The target is UPF0102 protein DDY13_06265, from Cytophagales.

Target sequence: MRNNTQLGQEGEKIAMDYLIREGYEILHQNYRHKRSEIDLIAKKKGVVVFVEVKMRSSVNFGQPEEAVDEKKEEQIMMGAEAYIEQENWSGPLRFDILSIVKNKSRVEEIRHFVDAFG

Starting minibinder sequence: NRRLFRRYYVYFQPFLRRVRRAYLAGDLSRASVRRAYRRLLRRAGRRIPRRVLRDALRDFVADFLERNGRIFFDADPNVDLAAIYRLIRRVIR

Structure prediction before any mutation:
């Protein structure tokens, strides 16, 4: 169908547009530190939010959308540590999942799982 | 150690957010705090001695609630931040 890089970039743009509509400020896209990668870093009402974006086709349901496996979670936590040290952030932070179900070119559903992991 | 405190900051907040979640659900208790603390120990405790982590968490919670508690609990006028801190201290002792 489509390679993972194209789906990942498309999903991140949909997620970013959604978060902007919901009143978030986008601080970073594709934040990398060593081997860690965070899809989006956003901020709203004084809270810095690290967002994992999940993109799925409508034909393959069945996996919990509000979960991140333990290895990926640790990877994100390491990146978040680097980010808050870099930005000298001492305020609240949160880890969210934004799940997007897309059929061909149409976004069927966006689910925002607030405080989903960490 | 300030470096260890800062390094584990990203683990201390999920702990405190679990305490917040329990509070907002009317389920804040020694048991719910203990569950959150055990998760923190599993995630962070392999890297530093348990006593060092406990002391760092205690100091983090005191400082964080003083500076951010009002925002962190959605400006709930009924929240007793001191009572929450005391409960956490009792559990992590």
């Amino acid at each position: 169908m489509r390679n993972n890089t194209q789906l990942g970039q498309e999903g991140e743009k949909i997620a970013m547009d959604y978060l902007i509509r919901e009143g978030y400020e986008i601080l970073h896209q594709n934040y990398r530190h060593k081997r860690s990668e965070i899809d989006l870093i956003a901020k709203k009402k004084g809270v810095v939010v690290f967002v994992e974006v999940k993109m799925r086709s409508s034909v393959n349901f069945g996996q919990p959308e509000e979960a991140v496996d333990e290895k990926k979670e640790e990877q994100i936590m390491m990146g978040a540590e680097a980010y808050i040290e870099q930005e000298n952030w001492s305020g609240p932070l949160r880890f969210d999942i934004l799940s997007i179900v897309k059929n061909k070119s149409r976004v069927e559903e966006i689910r925002h799982f607030v405080d989903a992991f960490g | 150690n300030r470096r260890l405190f800062r390094r584990y900051y990203v683990y201390f907040q999920p702990f405190l957010r679990r305490v917040r979640r329990a509070y907002l659900a009317g389920d804040l208790s020694r048991a719910s705090v203990r569950r959150a603390y055990r998760r923190l120990l599993r995630r962070a405790g392999r890297r530093i001695p348990r006593r060092v982590l406990r002391d760092a968490l205690r100091d983090f919670v005191a400082d964080f609630l003083e500076r951010n508690g009002r925002i962190f609990f959605d400006a709930d006028p009924n929240v007793d931040l001191a009572a929450i801190y005391r409960l956490i201290r009792r559990v992590i002792r």

All structures here, and the effect of every mutation, are computed predictions rather than measurements.

The first step is R6Q, made on the starting design, which serves as the parent until a variant outperforms it. R6, in binder helix 1, hydrogen bonds to target N88. Versus the parent, R6Q is predicted to bind about equally well. The glutamine finds no stable partner, and neighbouring binder R7 loses its packing and salt bridge with target E81. These contacts seem to contribute little, and the parent stays.

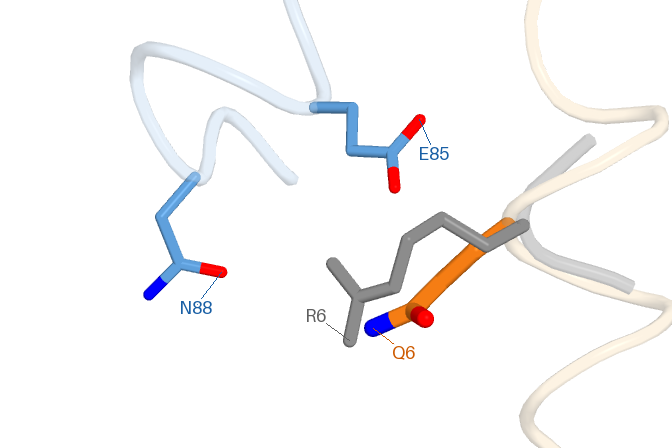
R6Q beside target E85 and N88, with the old side chain in gray, the new one in orange and target residues in blue. These views use one predicted model apiece and draw its polar contacts as dashes; a bond that most other predictions lack is treated as absent in the text.

R21E reverses a charge farther along helix 1, where the arginine forms a salt bridge with target D115. The sequence containing R21E is predicted to bind more loosely, and is dropped. The glutamate sits close to D115, and binder V10 also loses its packing against target I84. The likely cause is electrostatic: an attraction has become a repulsion between carboxylates.

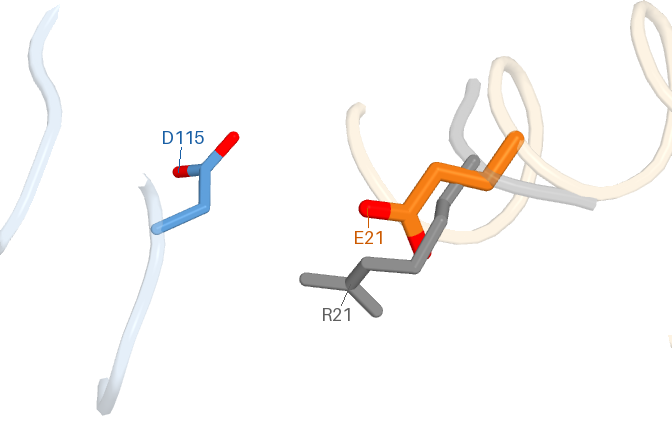
R21E shown with target D115.

R6G removes the side chain that hydrogen bonds to target N88. After this mutation, the binder is expected to hold about as before, so the parent is unchanged. The glycine only grazes target E81. Binder R2 comes to rest on target I84, while binder R7 loses its salt bridge to target E81 and binder P14 leaves target F95. As with glutamine, the bond to N88 looks dispensable.

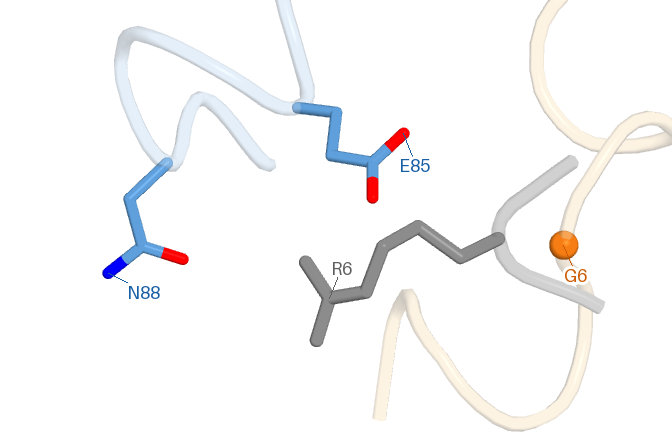
R6G shown with target E85 and N88.

R67Q changes a helix 3 arginine that hydrogen bonds to target S90. Compared with the parent, its predicted binding is about equal, and it is not adopted. The glutamine makes no lasting contact, while binder R47 gains a salt bridge with target E81. Either the bond to S90 matters little or the new bridge offsets its loss.

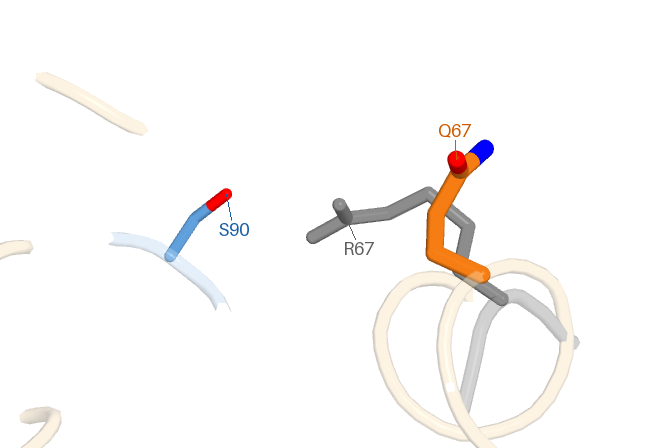
R67Q shown with target S90.

Y9P replaces a helix 1 tyrosine that lies against target I84, S90 and L93 and hydrogen bonds to the backbone of target S90 and G91. The sequence containing Y9P is predicted to bind more tightly, and it becomes the parent. The proline retains only the contact with I84, and binder R6 loses its bond to target N88. The contacts do not explain the gain. Perhaps removing the bulky ring, or restricting the backbone with proline, lets the helix settle better, but that is conjecture.

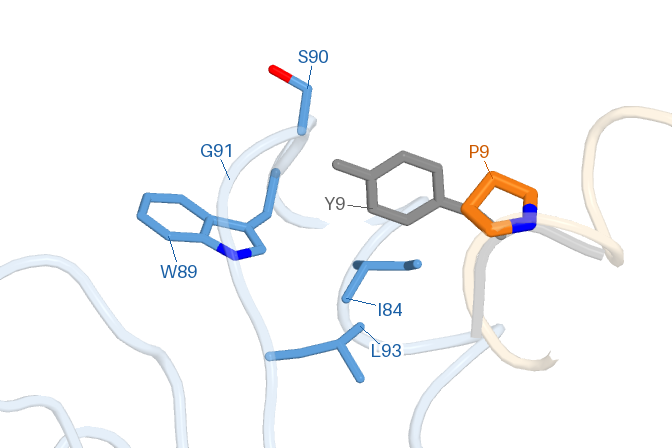
Y9P shown with target I84, W89, S90, G91 and L93.

With Y9P carried forward, the next step is N68H in helix 3. The asparagine rests on target P92 and hydrogen bonds to the backbone of target S90. After N68H, modelled binding is much as before, and the parent stands. Histidine preserves both interactions and adds packing against target G91. Meanwhile binder R17 moves away from the positive target R94 and trades its salt bridge with target D115 for a bond to the backbone of target L93. The imidazole apparently does the same job as the amide.

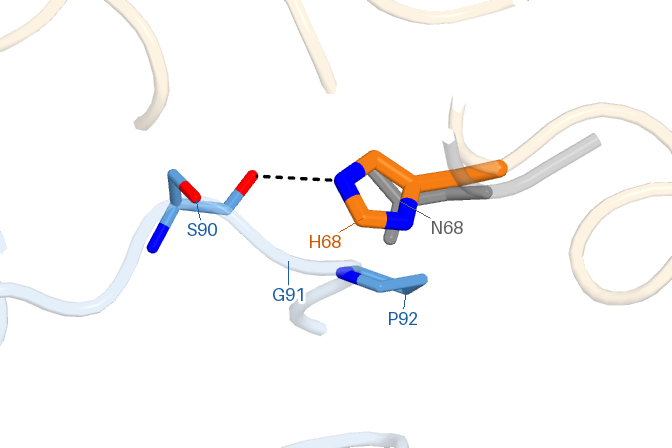
N68H shown with target S90, G91 and P92.

P14N exchanges a helix 1 proline that sits against target F95 and G118. Versus the parent, P14N is predicted to bind better, and it is kept. The asparagine still touches G118, while binder V10 now reaches target L93 and F95. Binder R17 gains a hydrogen bond to the backbone of L93 and no longer lies near target R94, although its packing on target D115 goes, as does the bond from binder R21 to that residue's backbone. Proline lacks the backbone NH that a helix uses for hydrogen bonding, so replacing it here plausibly lets the helix seat V10 more deeply.

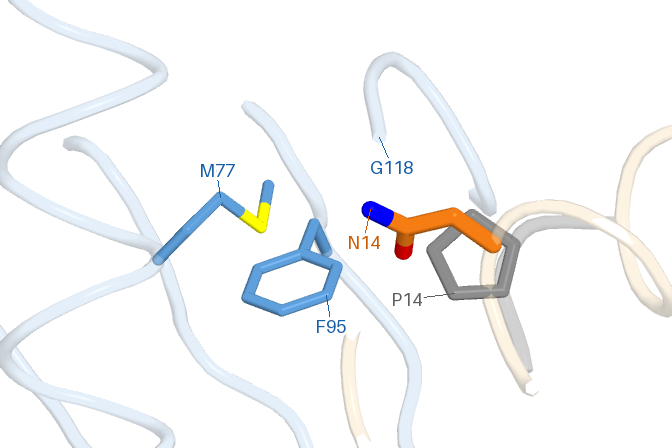
P14N shown with target M77, F95 and G118.

The parent now carries Y9P+P14N. Y8T alters a helix 1 tyrosine that only brushes target E81. The sequence containing Y8T has essentially unchanged predicted affinity and is set aside. Threonine has no consistent contact with the target, and binder R43 picks up a salt bridge with target E70. The ring was probably doing little for the interface.

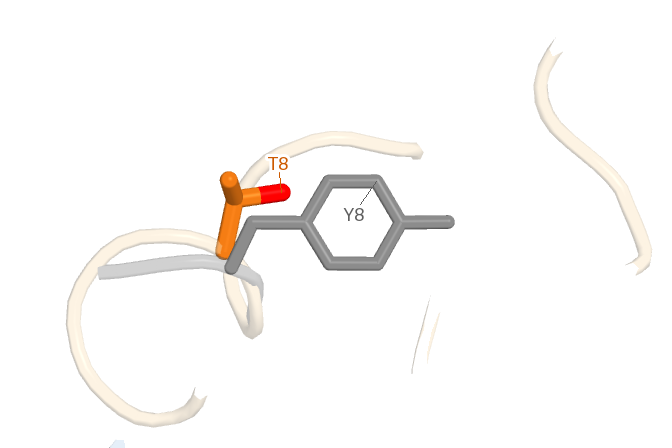
Y8T, with no target residue near enough to be drawn.

Next door in helix 1, R7H replaces an arginine that leans on target E81. After R7H, the binder is expected to bind about as before, and the arginine is retained. Histidine makes only a glancing contact with E81, which suggests that a long, positive side chain is not required here.

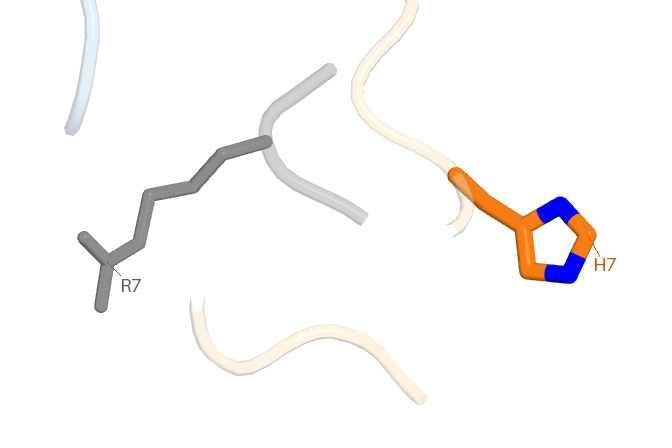
R7H, with the old binder overlaid on the new pose and no target residue near enough to be drawn.

R39E reverses the charge of a helix 2 arginine that forms a salt bridge with target E73. Against the parent, R39E is predicted to bind about equally well, and it is not carried forward. The glutamate has no regular partner. Binder R42 and R43 engage target E70, by a salt bridge and by packing respectively, and binder R21 bonds to the backbone of target D115. Compare R21E: there the new acid stayed beside a target acid, whereas here it seems able to keep clear while its neighbours compensate.

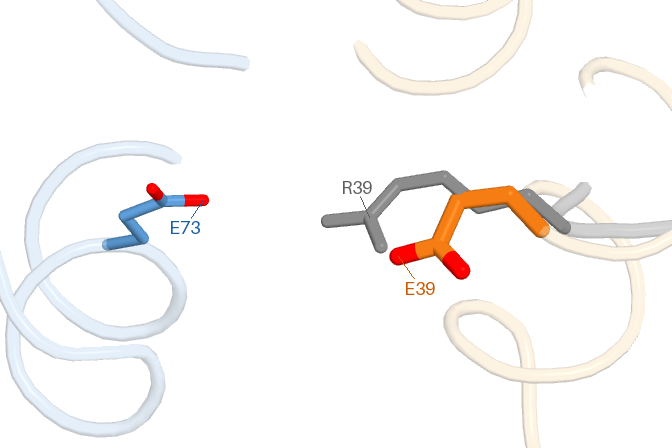
R39E shown with target E73.

F64S puts a small polar residue in helix 3, where the phenylalanine lies against target P92. The sequence containing F64S is predicted to bind far more loosely, and is rejected. Serine makes no stable contact, although binder I71 moves onto P92. Binder R17 shifts its backbone partner from target L93 to target F117. Aromatic rings pack well against proline rings, and the loss of this nonpolar cover is the likely cost, one that I71 does not appear to repay.

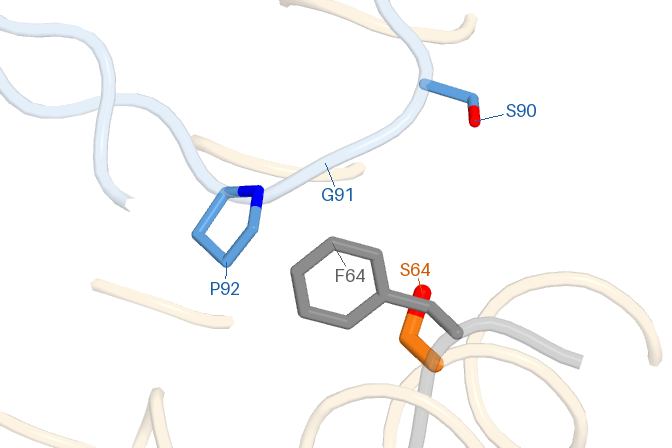
F64S shown with target S90, G91 and P92.

V10A trims a helix 1 valine nestled among target M77, A80, E81, L93 and F95. After V10A, computed binding is far weaker, so the valine stays. Alanine touches only E81, which now hydrogen bonds to the binder backbone at positions 10 and 11. Binder N14 meets target M77, and binder R17 again switches from target L93 to F117. Valine's branched side chain probably fills a largely hydrophobic pocket, and new polar bonds seem a poor substitute for filling it.

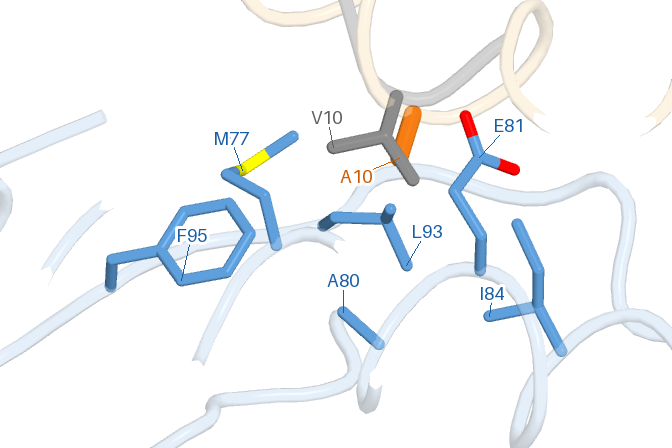
V10A shown with target M77, A80, E81, I84, L93 and F95.

Y8G strips away the helix 1 side chain that lightly touches target E81. Versus the parent, Y8G binds about equally well in the prediction, and the parent remains. Glycine has no steady contact, and the other contacts are unaltered. Together with Y8T, this suggests that position 8 lies outside the working interface.

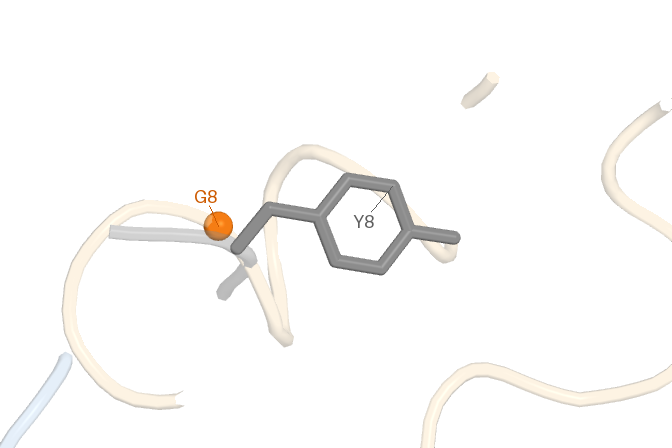
Y8G, with no target residue close enough to appear.

N14D turns an amide into an acid of nearly the same shape, at the helix 1 position that rests on target G118. The sequence containing N14D is predicted to bind more loosely and is discarded. Aspartate touches target M77 and G118 but lies near the negative target E73. Binder V10 loses target L93 and F95, the contacts it gained with P14N, while binder R43 gains packing on M77. Repulsion from E73 plausibly unseats the helix, which would explain why neutral asparagine fares better.

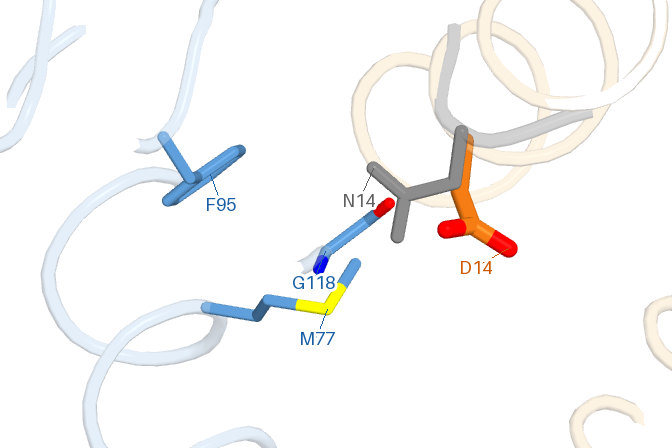
N14D shown with target M77, F95 and G118.

R43V replaces a helix 2 arginine that forms salt bridges with target E73 and E74. After R43V, the binder is expected to hold much as before, and the mutation is not kept. Valine makes no persistent contact, and nothing new appears elsewhere. Exposed salt bridges often yield little net energy because water solvates the separated charges well, which may be the case here.

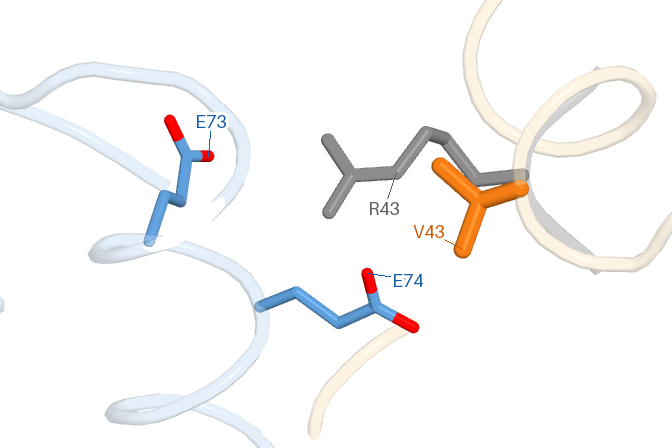
R43V shown with target E73 and E74.

R6I returns to position 6 of helix 1, where the arginine in the current parent forms a salt bridge with target E85. Relative to that parent, predicted binding is about the same, and R6 is retained. Isoleucine does not settle against the target, so the bridge to E85 seems as optional as the earlier bond to N88.

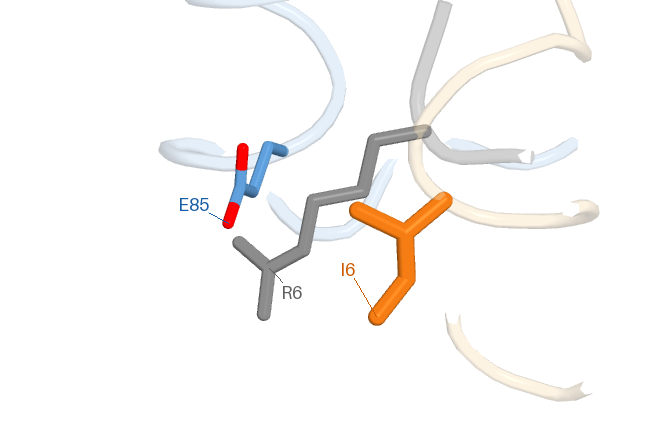
R6I shown with target E85.

R6V puts a smaller branched residue in place of that same arginine, the partner of target E85. The sequence containing R6V is modelled to bind with about unchanged tightness, leaving the parent in place. Valine lies against E85, and binder R21 gains a hydrogen bond to the backbone of target D115. With glutamine, glycine, isoleucine and valine all tolerated, position 6 appears to ask little of its side chain.

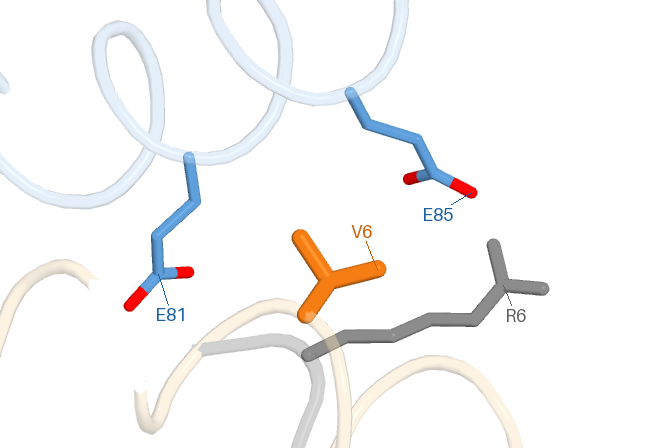
R6V shown with target E81 and E85.

Q13S shortens a helix 1 glutamine that hydrogen bonds to the backbone of target G91 and L93 and packs against target P92 and L93. After Q13S, the binder is predicted to bind far more loosely, and the glutamine stays. Serine keeps only the packing on L93. Binder R20 loses its salt bridge with target D115, binder R21 loses its packing there, and binder R17 swaps the backbone of L93 for that of target F117, while binder F72 moves onto P92. Serine can hydrogen bond too, but is probably too short to reach the backbone groups that glutamine's amide spans.

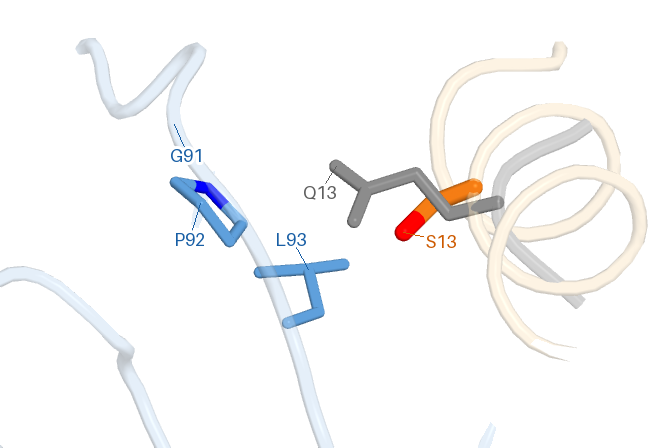
Q13S shown with target G91, P92 and L93.

The best design overall is Y9P+P14N. Its interface is modelled with confidence, and it is predicted to bind far better than the starting design.

Final sequence: NRRLFRRYPVYFQNFLRRVRRAYLAGDLSRASVRRAYRRLLRRAGRRIPRRVLRDALRDFVADFLERNGRIFFDADPNVDLAAIYRLIRRVIR

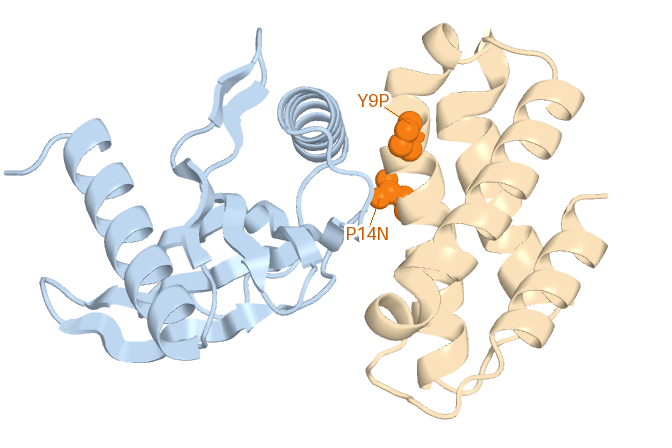
The whole final complex, with the target in pale blue, the binder in pale orange and the side chains changed by Y9P+P14N as orange spheres.

For this target, the predictions favor an interface carried by binder positions 10 and 13 in helix 1 and position 64 in helix 3. Position 10 needs a nonpolar side chain large enough, as valine is, to fill the pocket around target M77, A80, L93 and F95. Position 13 calls for a polar side chain with glutamine's reach, bonding to the backbone of target G91 and L93. Position 64 suits a large hydrophobic group such as phenylalanine over target P92. In support, proline is preferred to tyrosine at binder position 9, for unclear reasons, asparagine to proline or aspartate at 14, and arginine to glutamate at 21, opposite target D115.

Binder positions 6, 7, 8, 39, 43, 67 and 68 tolerate the mutations tried, at least one at a time, even where a salt bridge is lost. What the predictions advise against is shrinking the binder's side chains at 10, 13 or 64, or placing an acid at 14 or 21, where it is held near target E73 or D115.